# Shaping a nanobody against the toxin RelE

A phenylalanine juts from a helix of the addiction module toxin RelE from Chitinophagaceae, amid a hydrophobic patch bordered by acidic side chains. This surface is the target, and the binder is a nanobody.

Target sequence: MSYEIVLQSEAIWDLQEAFDWYENRKKGLGFEFIEELESGYLKISEHPLRYPPINTQFRRIRINRFPYLVVYEVEGNSVIINSVRHVKRKPKY

Starting nanobody: QLQLVESGGGLVQAGGSMRLSCAASRNPNPRYSGWHRQAPGKQRELVAKIFNQYAAYADSVKGRFTISRDNTKNTVYLQMNSLKVEDTAVYYCAAYIFGRGKNYWGQGTQVTVSS

Structure prediction before any mutation:
Amino acid sequence: MSYEIVLQSEAIWDLQEAFDWYENRKKGLGFEFIEELESGYLKISEHPLRYPPINTQFRRIRINRFPYLVVYEVEGNSVIINSVRHVKRKPKY
Amino acid sequence: QLQLVESGGGLVQAGGSMRLSCAASRNPNPRYSGWHRQAPGKQRELVAKIFNQYAAYADSVKGRFTISRDNTKNTVYLQMNSLKVEDTAVYYCAAYIFGRGKNYWGQGTQVTVSS
């Protein structure tokens, strides 16, 4: 059984900010970003513990094509997506 | 639980206009929504999608159709102008849910364009 994906409000704001940035650079590119992000979420939902932890609480993966990381944690049968961050952006954890 | 209800379909003459509505029954409109259509004997195809204020369209409807959203009414619209007979189809509203691999669908509304 795959895990339920739950986006925290920060992660929703992050993906909106990234979408806006890419879509303003090229029409349609924001939607391509979302597609790769959704692919990343699916990988996490299927095997959330396979990816290396960054500390005792959080894990991260890099999505395809775009220099973004998905930061998440596992809580019960849910994966909590805490943030979606550009790889060059300074971590806040 | 999210429910989607389409309305606004019917019969229209070629060259005419029609607006479809998709009301969400709970919680704010999904940020990522779209319209699909299925003509008789054909596969369901994407018509338009919207994320917040940004939209993308299938090539066959660019310049003729406009997707929009009213968050105060939890409603997504599809304005269809310059309608052609080949636009005849059942139109379905969709809400796309990140990470679930499933979309929520409405029941569909028939659009028939007569010459």

All structures here are computed, and all outcomes come from evaluating those modelled interfaces rather than from measurement. Numbering runs sequentially along each chain, without an antibody scheme.

That phenylalanine, RelE's Phe31, is initially surrounded by the nanobody's Tyr32 from the CDR1 loop and Lys49, Phe51 and Ala56 from CDR2. CDR3 reaches toward a target strand that carries Glu4 and Leu7. Each variant alters the nanobody and is compared with the incumbent, the best design so far.

## CDR2 and its neighbours on the helical face

The first variant combines Tyr54→Thr, Ala55→Arg and Phe98→Tyr, and is disfavored by the calculation. In the incumbent, Tyr54 lies against the target's Phe19, Asp20 and Glu23, Ala55 grazes its Lys27 and Phe31, and Phe98 nestles among its Leu7, Leu15, Ile34 and Tyr41. The variant cannot be placed reliably, so its contacts are unknown. Threonine may cover too little of the helix, or the new hydroxyl at 98 may suit its oily surroundings poorly.

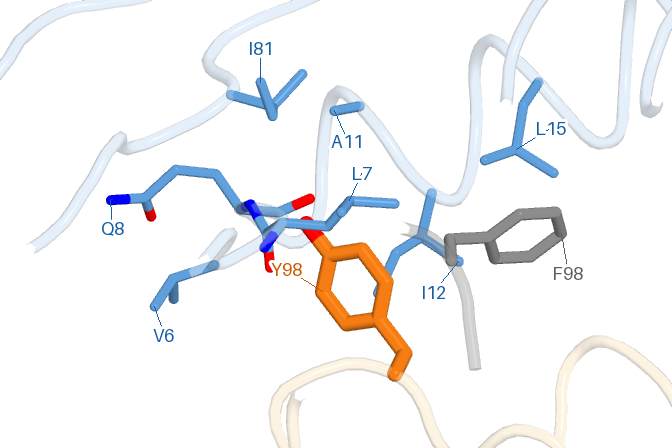
Phe98→Tyr overlaid on the incumbent's pose, with the old side chain gray, the new one orange and target residues, including Leu7, Ile12 and Leu15, blue. Each close-up shows one of several predicted models, with close polar atoms joined by dashes; the text counts only contacts that most of the models share.

With Tyr54→Asn and Phe98→Lys, predicted affinity falls. No dependable pose emerges, but both changes trade an aromatic ring for a polar group. Lysine would bring a charge among the target's Leu7, Leu15 and Ile34, which offer little to repay the cost of shedding water.

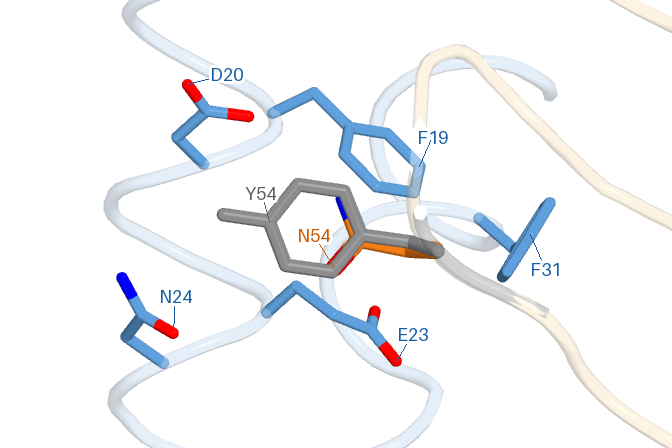
Tyr54→Asn overlaid on the incumbent's pose, beside target Phe19, Asp20 and Glu23.

Pairing Tyr32→Phe with Tyr54→Leu is predicted to be harmful. Tyr32, which rests on the target's Phe31 and Ile34, loses only its hydroxyl, while position 54 stays hydrophobic but loses its flat ring. The latter seems the likelier cost, though the complex is too uncertain to tell.

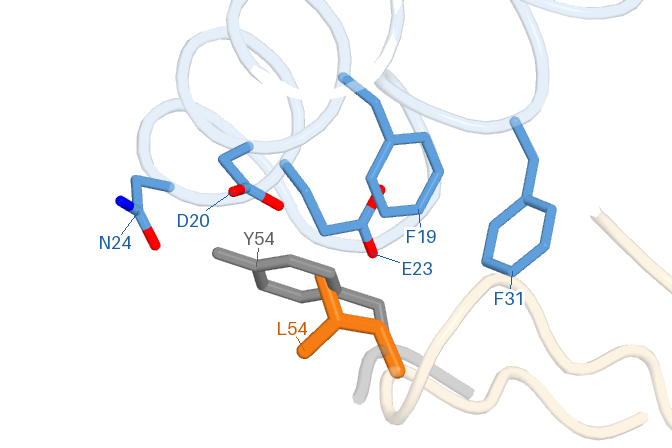
Tyr54→Leu with target Phe19, Asp20, Glu23 and Phe31.

The calculation disfavors the combination of Lys49→Phe, Tyr54→Lys and Phe98→Arg. The incumbent's Lys49 both leans on the target's Phe31 and forms a salt bridge with its Glu35. Phenylalanine cannot supply that charge pairing, and arginine at 98 would face largely nonpolar neighbours. Either could matter, but there is no trustworthy model of the new contacts.

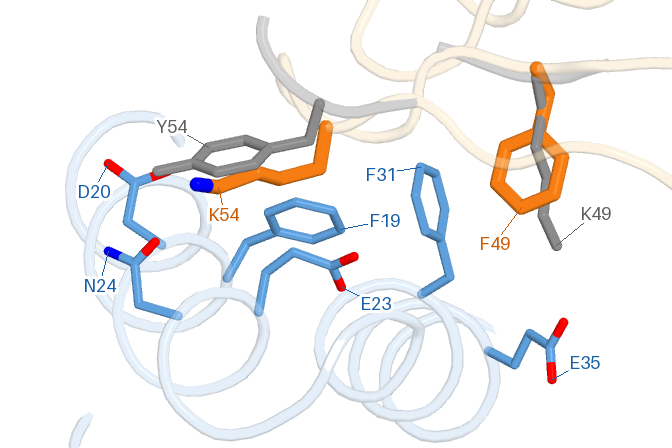
Tyr54→Lys and Lys49→Phe overlaid on the incumbent's pose, near target Phe19, Glu23, Phe31 and Glu35.

Lys49→Arg together with Tyr54→Arg is predicted to be deleterious. Positive charges look like a match for the target's Asp20, Glu23 and Glu35, yet the variant finds no convincing placement. Shape may count for more than charge here. Every variant so far replaces Tyr54, which suggests that its ring is valuable, although none changes it alone.

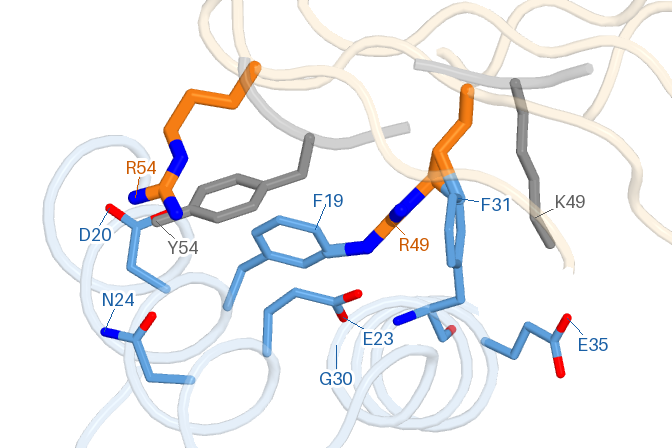
Tyr54→Arg and Lys49→Arg with target Asp20, Glu23, Phe31 and Glu35.

## CDR3 and the hydrophobic patch

Phe98→Leu with Arg100→Leu is predicted to be neutral, and the starting design remains the incumbent. Leucine keeps position 98 hydrophobic but cannot reproduce Arg100's salt bridge to the target's Glu4. With the new pose unresolved, the contacts do not explain why that loss is tolerated.

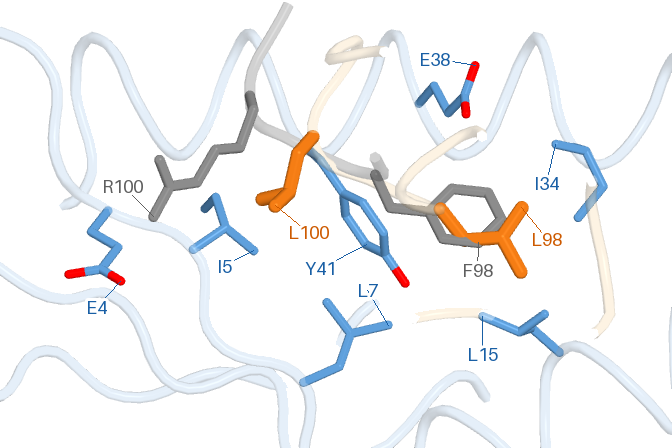
Phe98→Leu and Arg100→Leu with target Glu4, Leu7, Leu15 and Tyr41.

The next variant carries Ala56→Trp, Phe98→Leu and Gly101→Ala, and predicted affinity rises sharply. Trp56 meets the target's Phe31, as alanine did. Leu98 keeps the target's Leu15, Ile34 and Tyr41 as partners while exchanging Leu7 for Glu38, and Ala101 just brushes its Leu42. Elsewhere, the nanobody's Asn29 reaches target Ile12, and its Tyr54 reaches target Phe31.

Fuller coverage of the patch may contribute, as may a stiffer CDR3, since alanine allows fewer backbone conformations than glycine. No change can be singled out, and all three pass into the new incumbent.

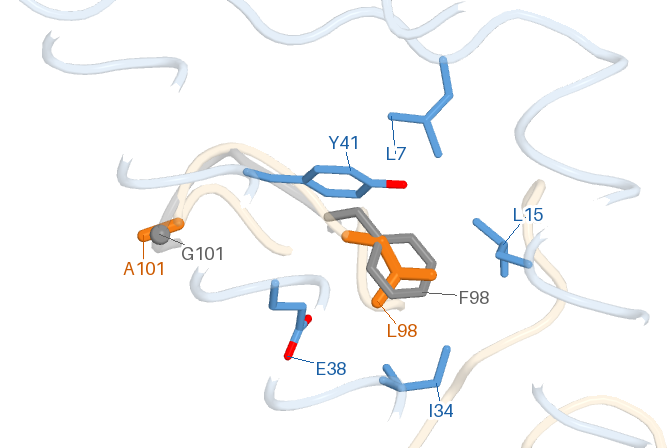
Phe98→Leu and Gly101→Ala with target Leu15, Ile34, Glu38 and Tyr41.

## Around the target's Phe31

Tyr32→Ile, combined with the reversal Trp56→Ala, is strongly favored by the calculation. Both positions keep their target partners, Phe31 and Ile34 for Ile32 and Phe31 for Ala56, but the nanobody shifts. In CDR3, Tyr96 now meets target Glu38, Ala101 meets target Ile5, and Gly99 makes a backbone-to-backbone hydrogen bond with target Leu7. In exchange, Asn29 leaves the target's Ile12, and Phe51 leaves its Leu15 and Ile34.

Smaller side chains around the target's Phe31 plausibly let CDR3 settle against the strand, so the effect of a change may lie well away from its own position. This variant becomes the incumbent.

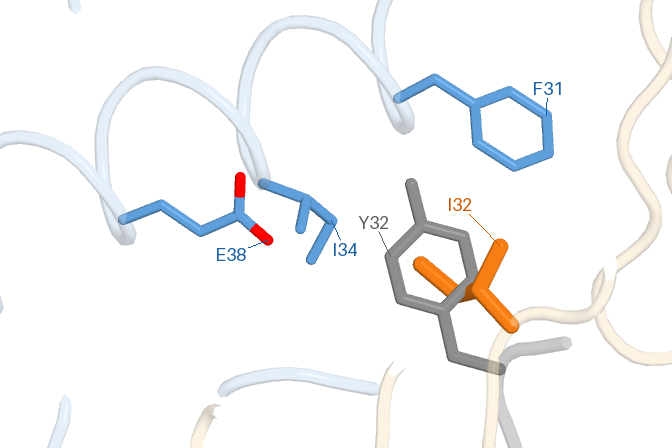
Tyr32→Ile with target Phe31, Ile34 and Glu38.

Phe51→Trp, Ala56→Val and Tyr96→Arg are together predicted to be very harmful. Locally they look reasonable: Trp51 gives up the target's Gln16 but adds its Leu15 and Ile34, Val56 stays on its Phe31, and Arg96 gains a salt bridge with its Glu38. However, the pose moves again. Despite further new contacts, Lys49 loses its salt bridge to target Glu35, Gly99 its backbone bond to target Leu7, and Pro30 its contact with target Gln16. The added bulk may push the nanobody away from interactions worth more than those it gains.

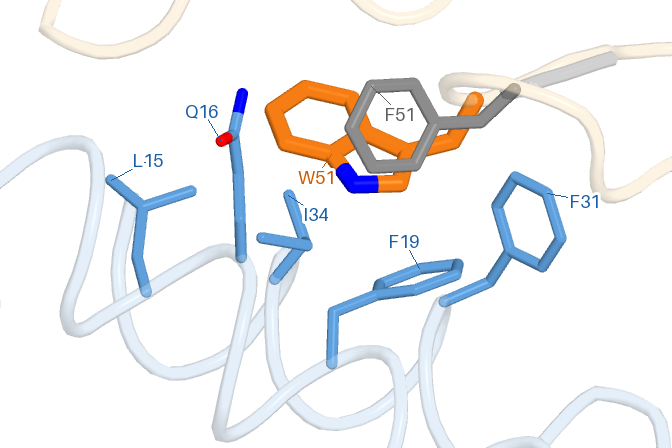
Phe51→Trp with target Leu15, Gln16, Phe19, Phe31 and Ile34.

## CDR1 and its partner loops

When Pro30→Tyr accompanies Arg100→Gln, predicted affinity falls. Tyr30 retains proline's contact with the target's Gln16 and adds its Ile12, but the nanobody's Phe51 slips off that glutamine. Gln100 only skims target Ile5, where arginine paired with target Glu4. The extra surface apparently fails to repay these losses, and removing proline may also loosen CDR1.

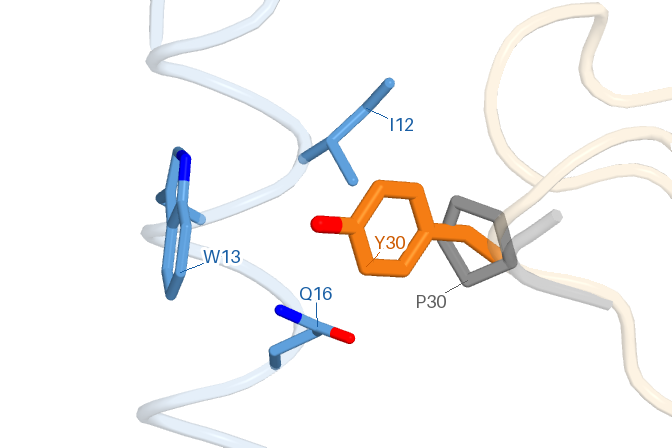
Pro30→Tyr with target Ile12, Trp13 and Gln16.

A variant with Ile32→Ala and Lys49→Val is heavily disfavored by the calculation. Both original side chains touch the target's Phe31, with Ile32 also covering its Ile34 and Lys49 pairing with its Glu35. The new arrangement is uncertain, but shortening both probably uncovers the patch, and valine cannot form a salt bridge. Trimming side chains in this area seems to have a limit.

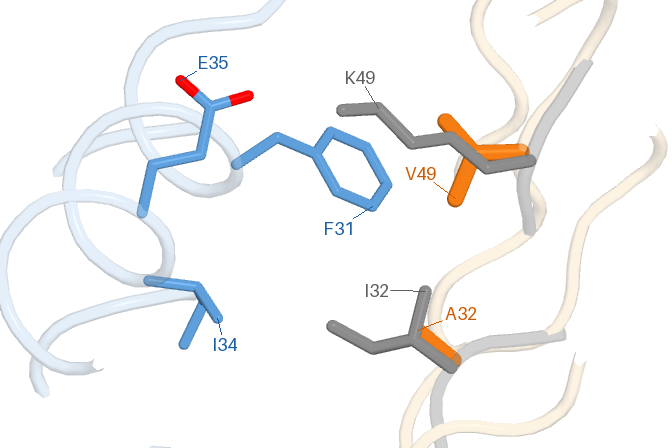
Lys49→Val and Ile32→Ala overlaid on the incumbent's pose, beside target Phe31, Ile34 and Glu35.

Combining Ile32→Ala, Tyr96→Arg and Leu98→Pro is predicted to be severely deleterious. The changes disturb residues that touch the target's Phe31 and Ile34, Glu38, and Leu15, respectively, and no credible complex results. Beyond any lost packing, proline restricts the backbone and might distort CDR3 right beside Gly99's bond to the target strand.

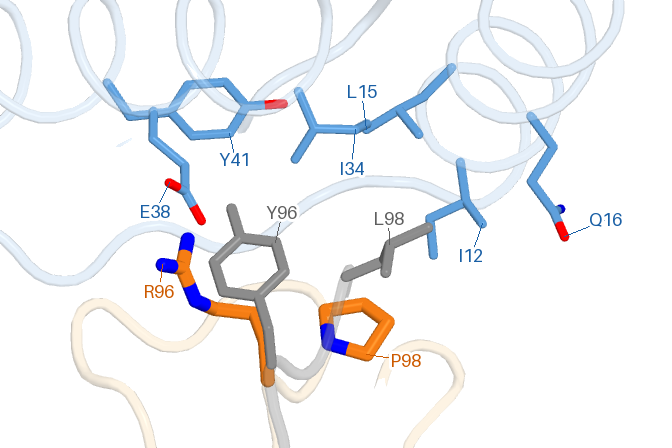
Leu98→Pro and Tyr96→Arg overlaid on the incumbent's pose, near target Leu15, Ile34, Glu38 and Tyr41.

With Asn29→Gly, Pro30→Ala and Ala101→Gly, predicted affinity falls steeply. Asn29 has no stable partner in the incumbent, but Pro30 sits against the target's Gln16, and Ala101 against its Ile5 and Tyr41. The variant's pose is undetermined. All three changes remove side-chain atoms and free the backbone, so the loops may both cover less and cost more to order.

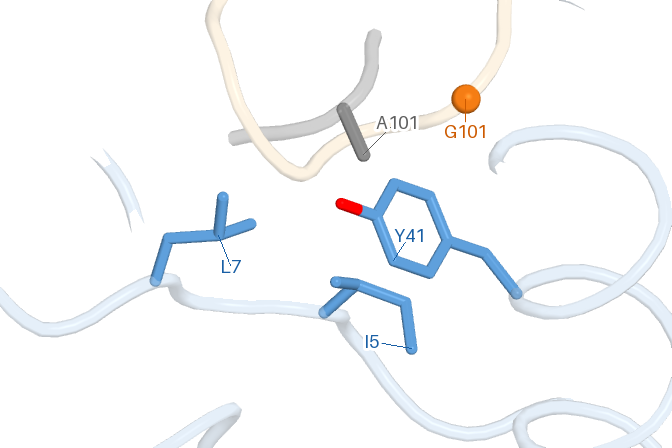
Ala101→Gly overlaid on the incumbent's pose, beside target Ile5, Leu7 and Tyr41.

## From the helices across to the strand

The calculation strongly disfavors Phe51→Leu paired with Ala56→Leu. Phe51 spans the target's Gln16, Phe19 and Phe31, and Ala56 also adjoins that last ring. Without a reliable pose the cause stays open, but leucine at 51 may fit these aromatic neighbours less well. Size alone is a weak explanation at 56, since an earlier incumbent carries tryptophan there.

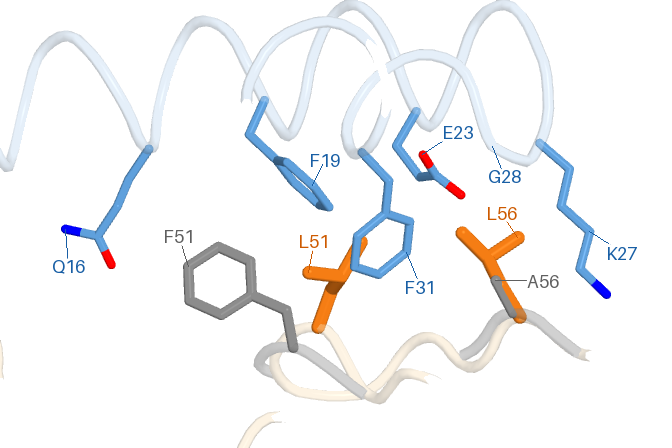
Phe51→Leu and Ala56→Leu overlaid on the incumbent's pose, near target Gln16, Phe19, Lys27 and Phe31.

Tyr54→Leu, Leu98→Phe and Ala101→Leu make a variant predicted to be highly harmful. It lacks the ring that covers the target's Phe19, Glu23 and Phe31, and places a much larger group where alanine fits against its Ile5 and Tyr41. Position 98, beside target Leu15, also grows. Lost CDR2 packing and a crowded CDR3 are both plausible, though the modelling settles on no clear arrangement.

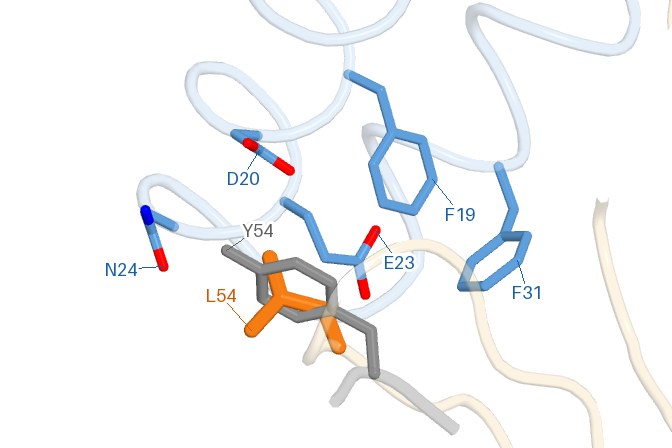
Tyr54→Leu with target Phe19, Asp20, Glu23 and Phe31.

After Lys49→His and Arg100→Met, predicted affinity falls a long way. The original residues form salt bridges with the target's Glu35 on a helix and Glu4 on the strand. Histidine is shorter than lysine and mostly uncharged at neutral pH, and methionine has no charge. Both pairings are presumably lost, although the variant cannot be positioned with confidence.

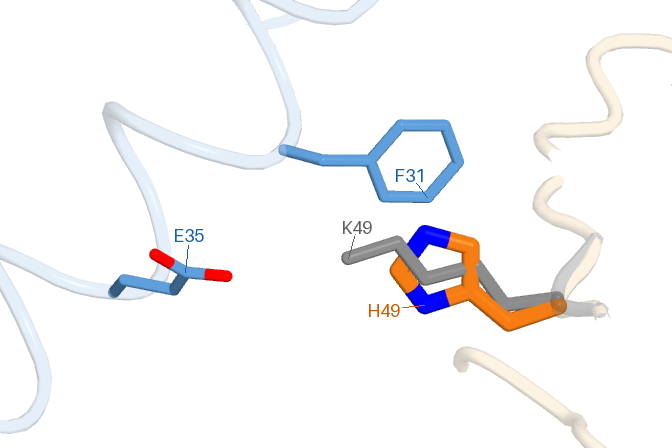
Lys49→His overlaid on the incumbent's pose, beside target Phe31 and Glu35.

The set Ala55→Thr, Leu98→Phe and Gly99→Ser is predicted to be beneficial. Position 55 goes from glancing contact to a backbone hydrogen bond with the target's Lys27. Phe98 touches target Leu15 as leucine did, and Ser99 preserves the main-chain bond to target Leu7. The new hydrogen bond may help, as may replacing a flexible glycine, but their effects cannot be separated. The result also suggests that phenylalanine at 98 is not in itself the problem when it accompanies leucines at 54 and 101. All three changes are carried forward.

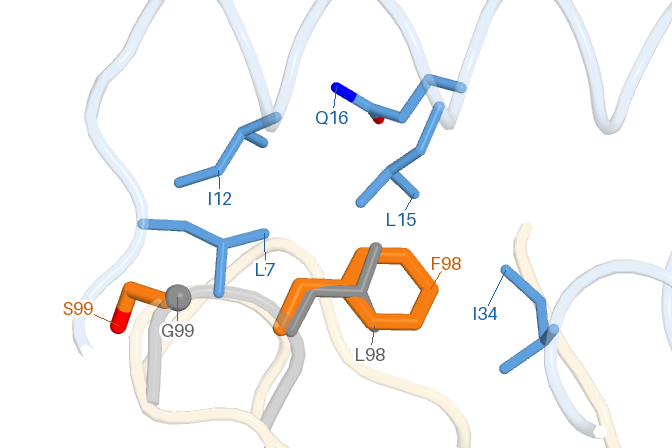
Gly99→Ser and Leu98→Phe with target Leu7, Ile12, Leu15 and Ile34.

## The rim near the target's Asp20

Ser33→Val, Asn52→Arg and Asn103→Thr are predicted to be harmless but bring no clear gain, so the incumbent stays. Position 33 makes no lasting contact in either form, and position 103 loses a faint touch on target Glu38. Arg52, unlike asparagine, hydrogen-bonds to the target's Gln16 and forms a salt bridge with its Asp20. Such polar bonds may only just repay the cost of displacing water and immobilizing a long side chain.

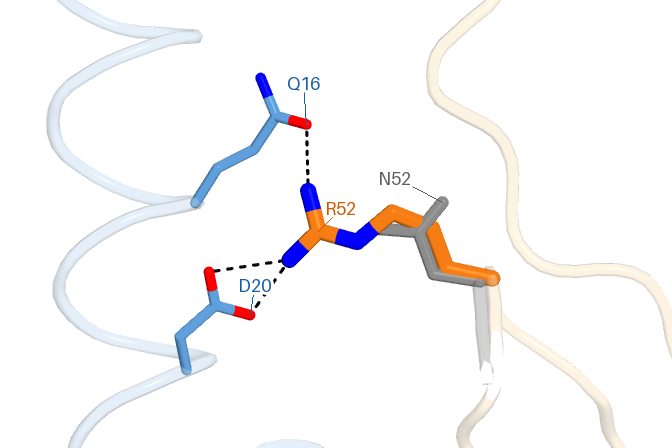
Asn52→Arg with target Gln16 and Asp20.

A variant bearing Phe51→Leu, Tyr54→Ser and Arg100→His is disfavored by the calculation. Leu51 keeps the target's Phe19 and Phe31 but misses its Gln16. Ser54 remains near the target's Phe19, Glu23 and Phe31, yet loses tyrosine's contact and hydrogen bond with its Asp20. His100 merely grazes the strand, without a salt bridge to target Glu4, and the nanobody's Ile32 parts from target Ile34. Several modest losses probably add up.

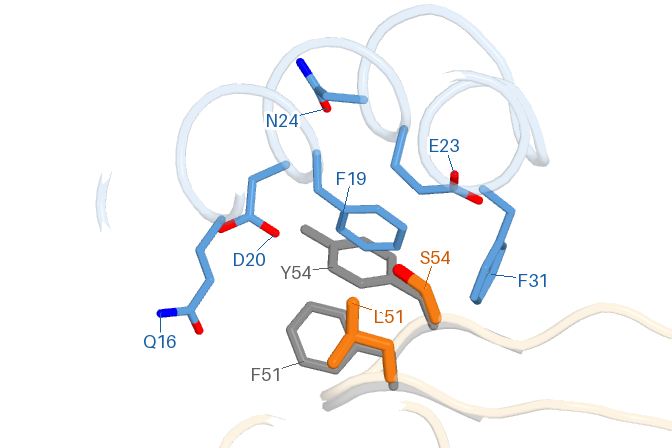
Tyr54→Ser and Phe51→Leu with target Gln16, Phe19, Asp20 and Phe31.

## The whole interface

The best design overall is the incumbent formed by Ala55→Thr, Leu98→Phe and Gly99→Ser, and its predicted affinity is far above that of the starting nanobody. Its net changes are Tyr32→Ile, Ala55→Thr, Gly99→Ser and Gly101→Ala, with positions 56 and 98 back at their original residues.

Final nanobody: QLQLVESGGGLVQAGGSMRLSCAASRNPNPRISGWHRQAPGKQRELVAKIFNQYTAYADSVKGRFTISRDNTKNTVYLQMNSLKVEDTAVYYCAAYIFSRAKNYWGQGTQVTVSS

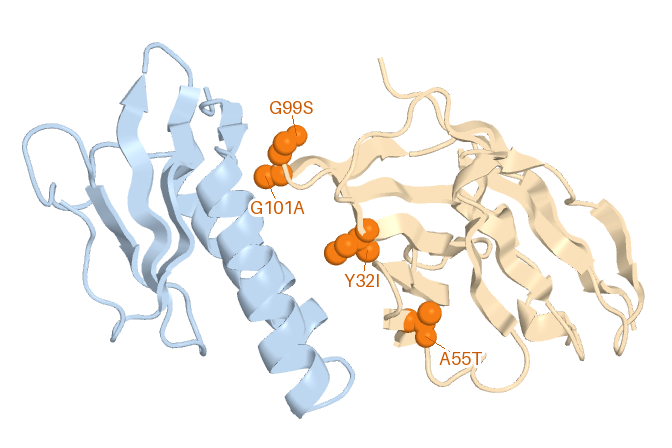
The final complex, with the target pale blue, the nanobody pale orange and side chains that differ from the start as orange spheres.

On RelE's helices, the predictions favor a close hydrophobic fit around its Phe19, Phe31 and Ile34. The nanobody supplies this with a medium-sized isoleucine at 32, phenylalanine at 51 and tyrosine at 54, which also hydrogen-bonds to target Asp20. Alanine suffices at 56, while Pro30 covers the target's Ile12 and Gln16, and Thr55 adds a backbone bond with its Lys27.

Along the strand, they favor a CDR3 that bonds through the backbone of position 99 to target Leu7, with a small alanine at 101 against the target's Ile5 and Tyr41. Leucine or phenylalanine at 98 covers target Leu15. The target's acidic border of Glu35, Glu38 and Glu4 is met by Lys49, Tyr96 and Arg100, respectively, although one early variant loses that arginine without a predicted penalty.

The calculations generally disfavor variants that replace the rings at 51 or 54, put charge or proline at 98, cut position 32 down to alanine, loosen the loops or give up the salt bridge from Lys49. Because every variant combines changes, these preferences are inferred from patterns. Above all, the predictions favor side chains that let the nanobody engage the helices and the strand together.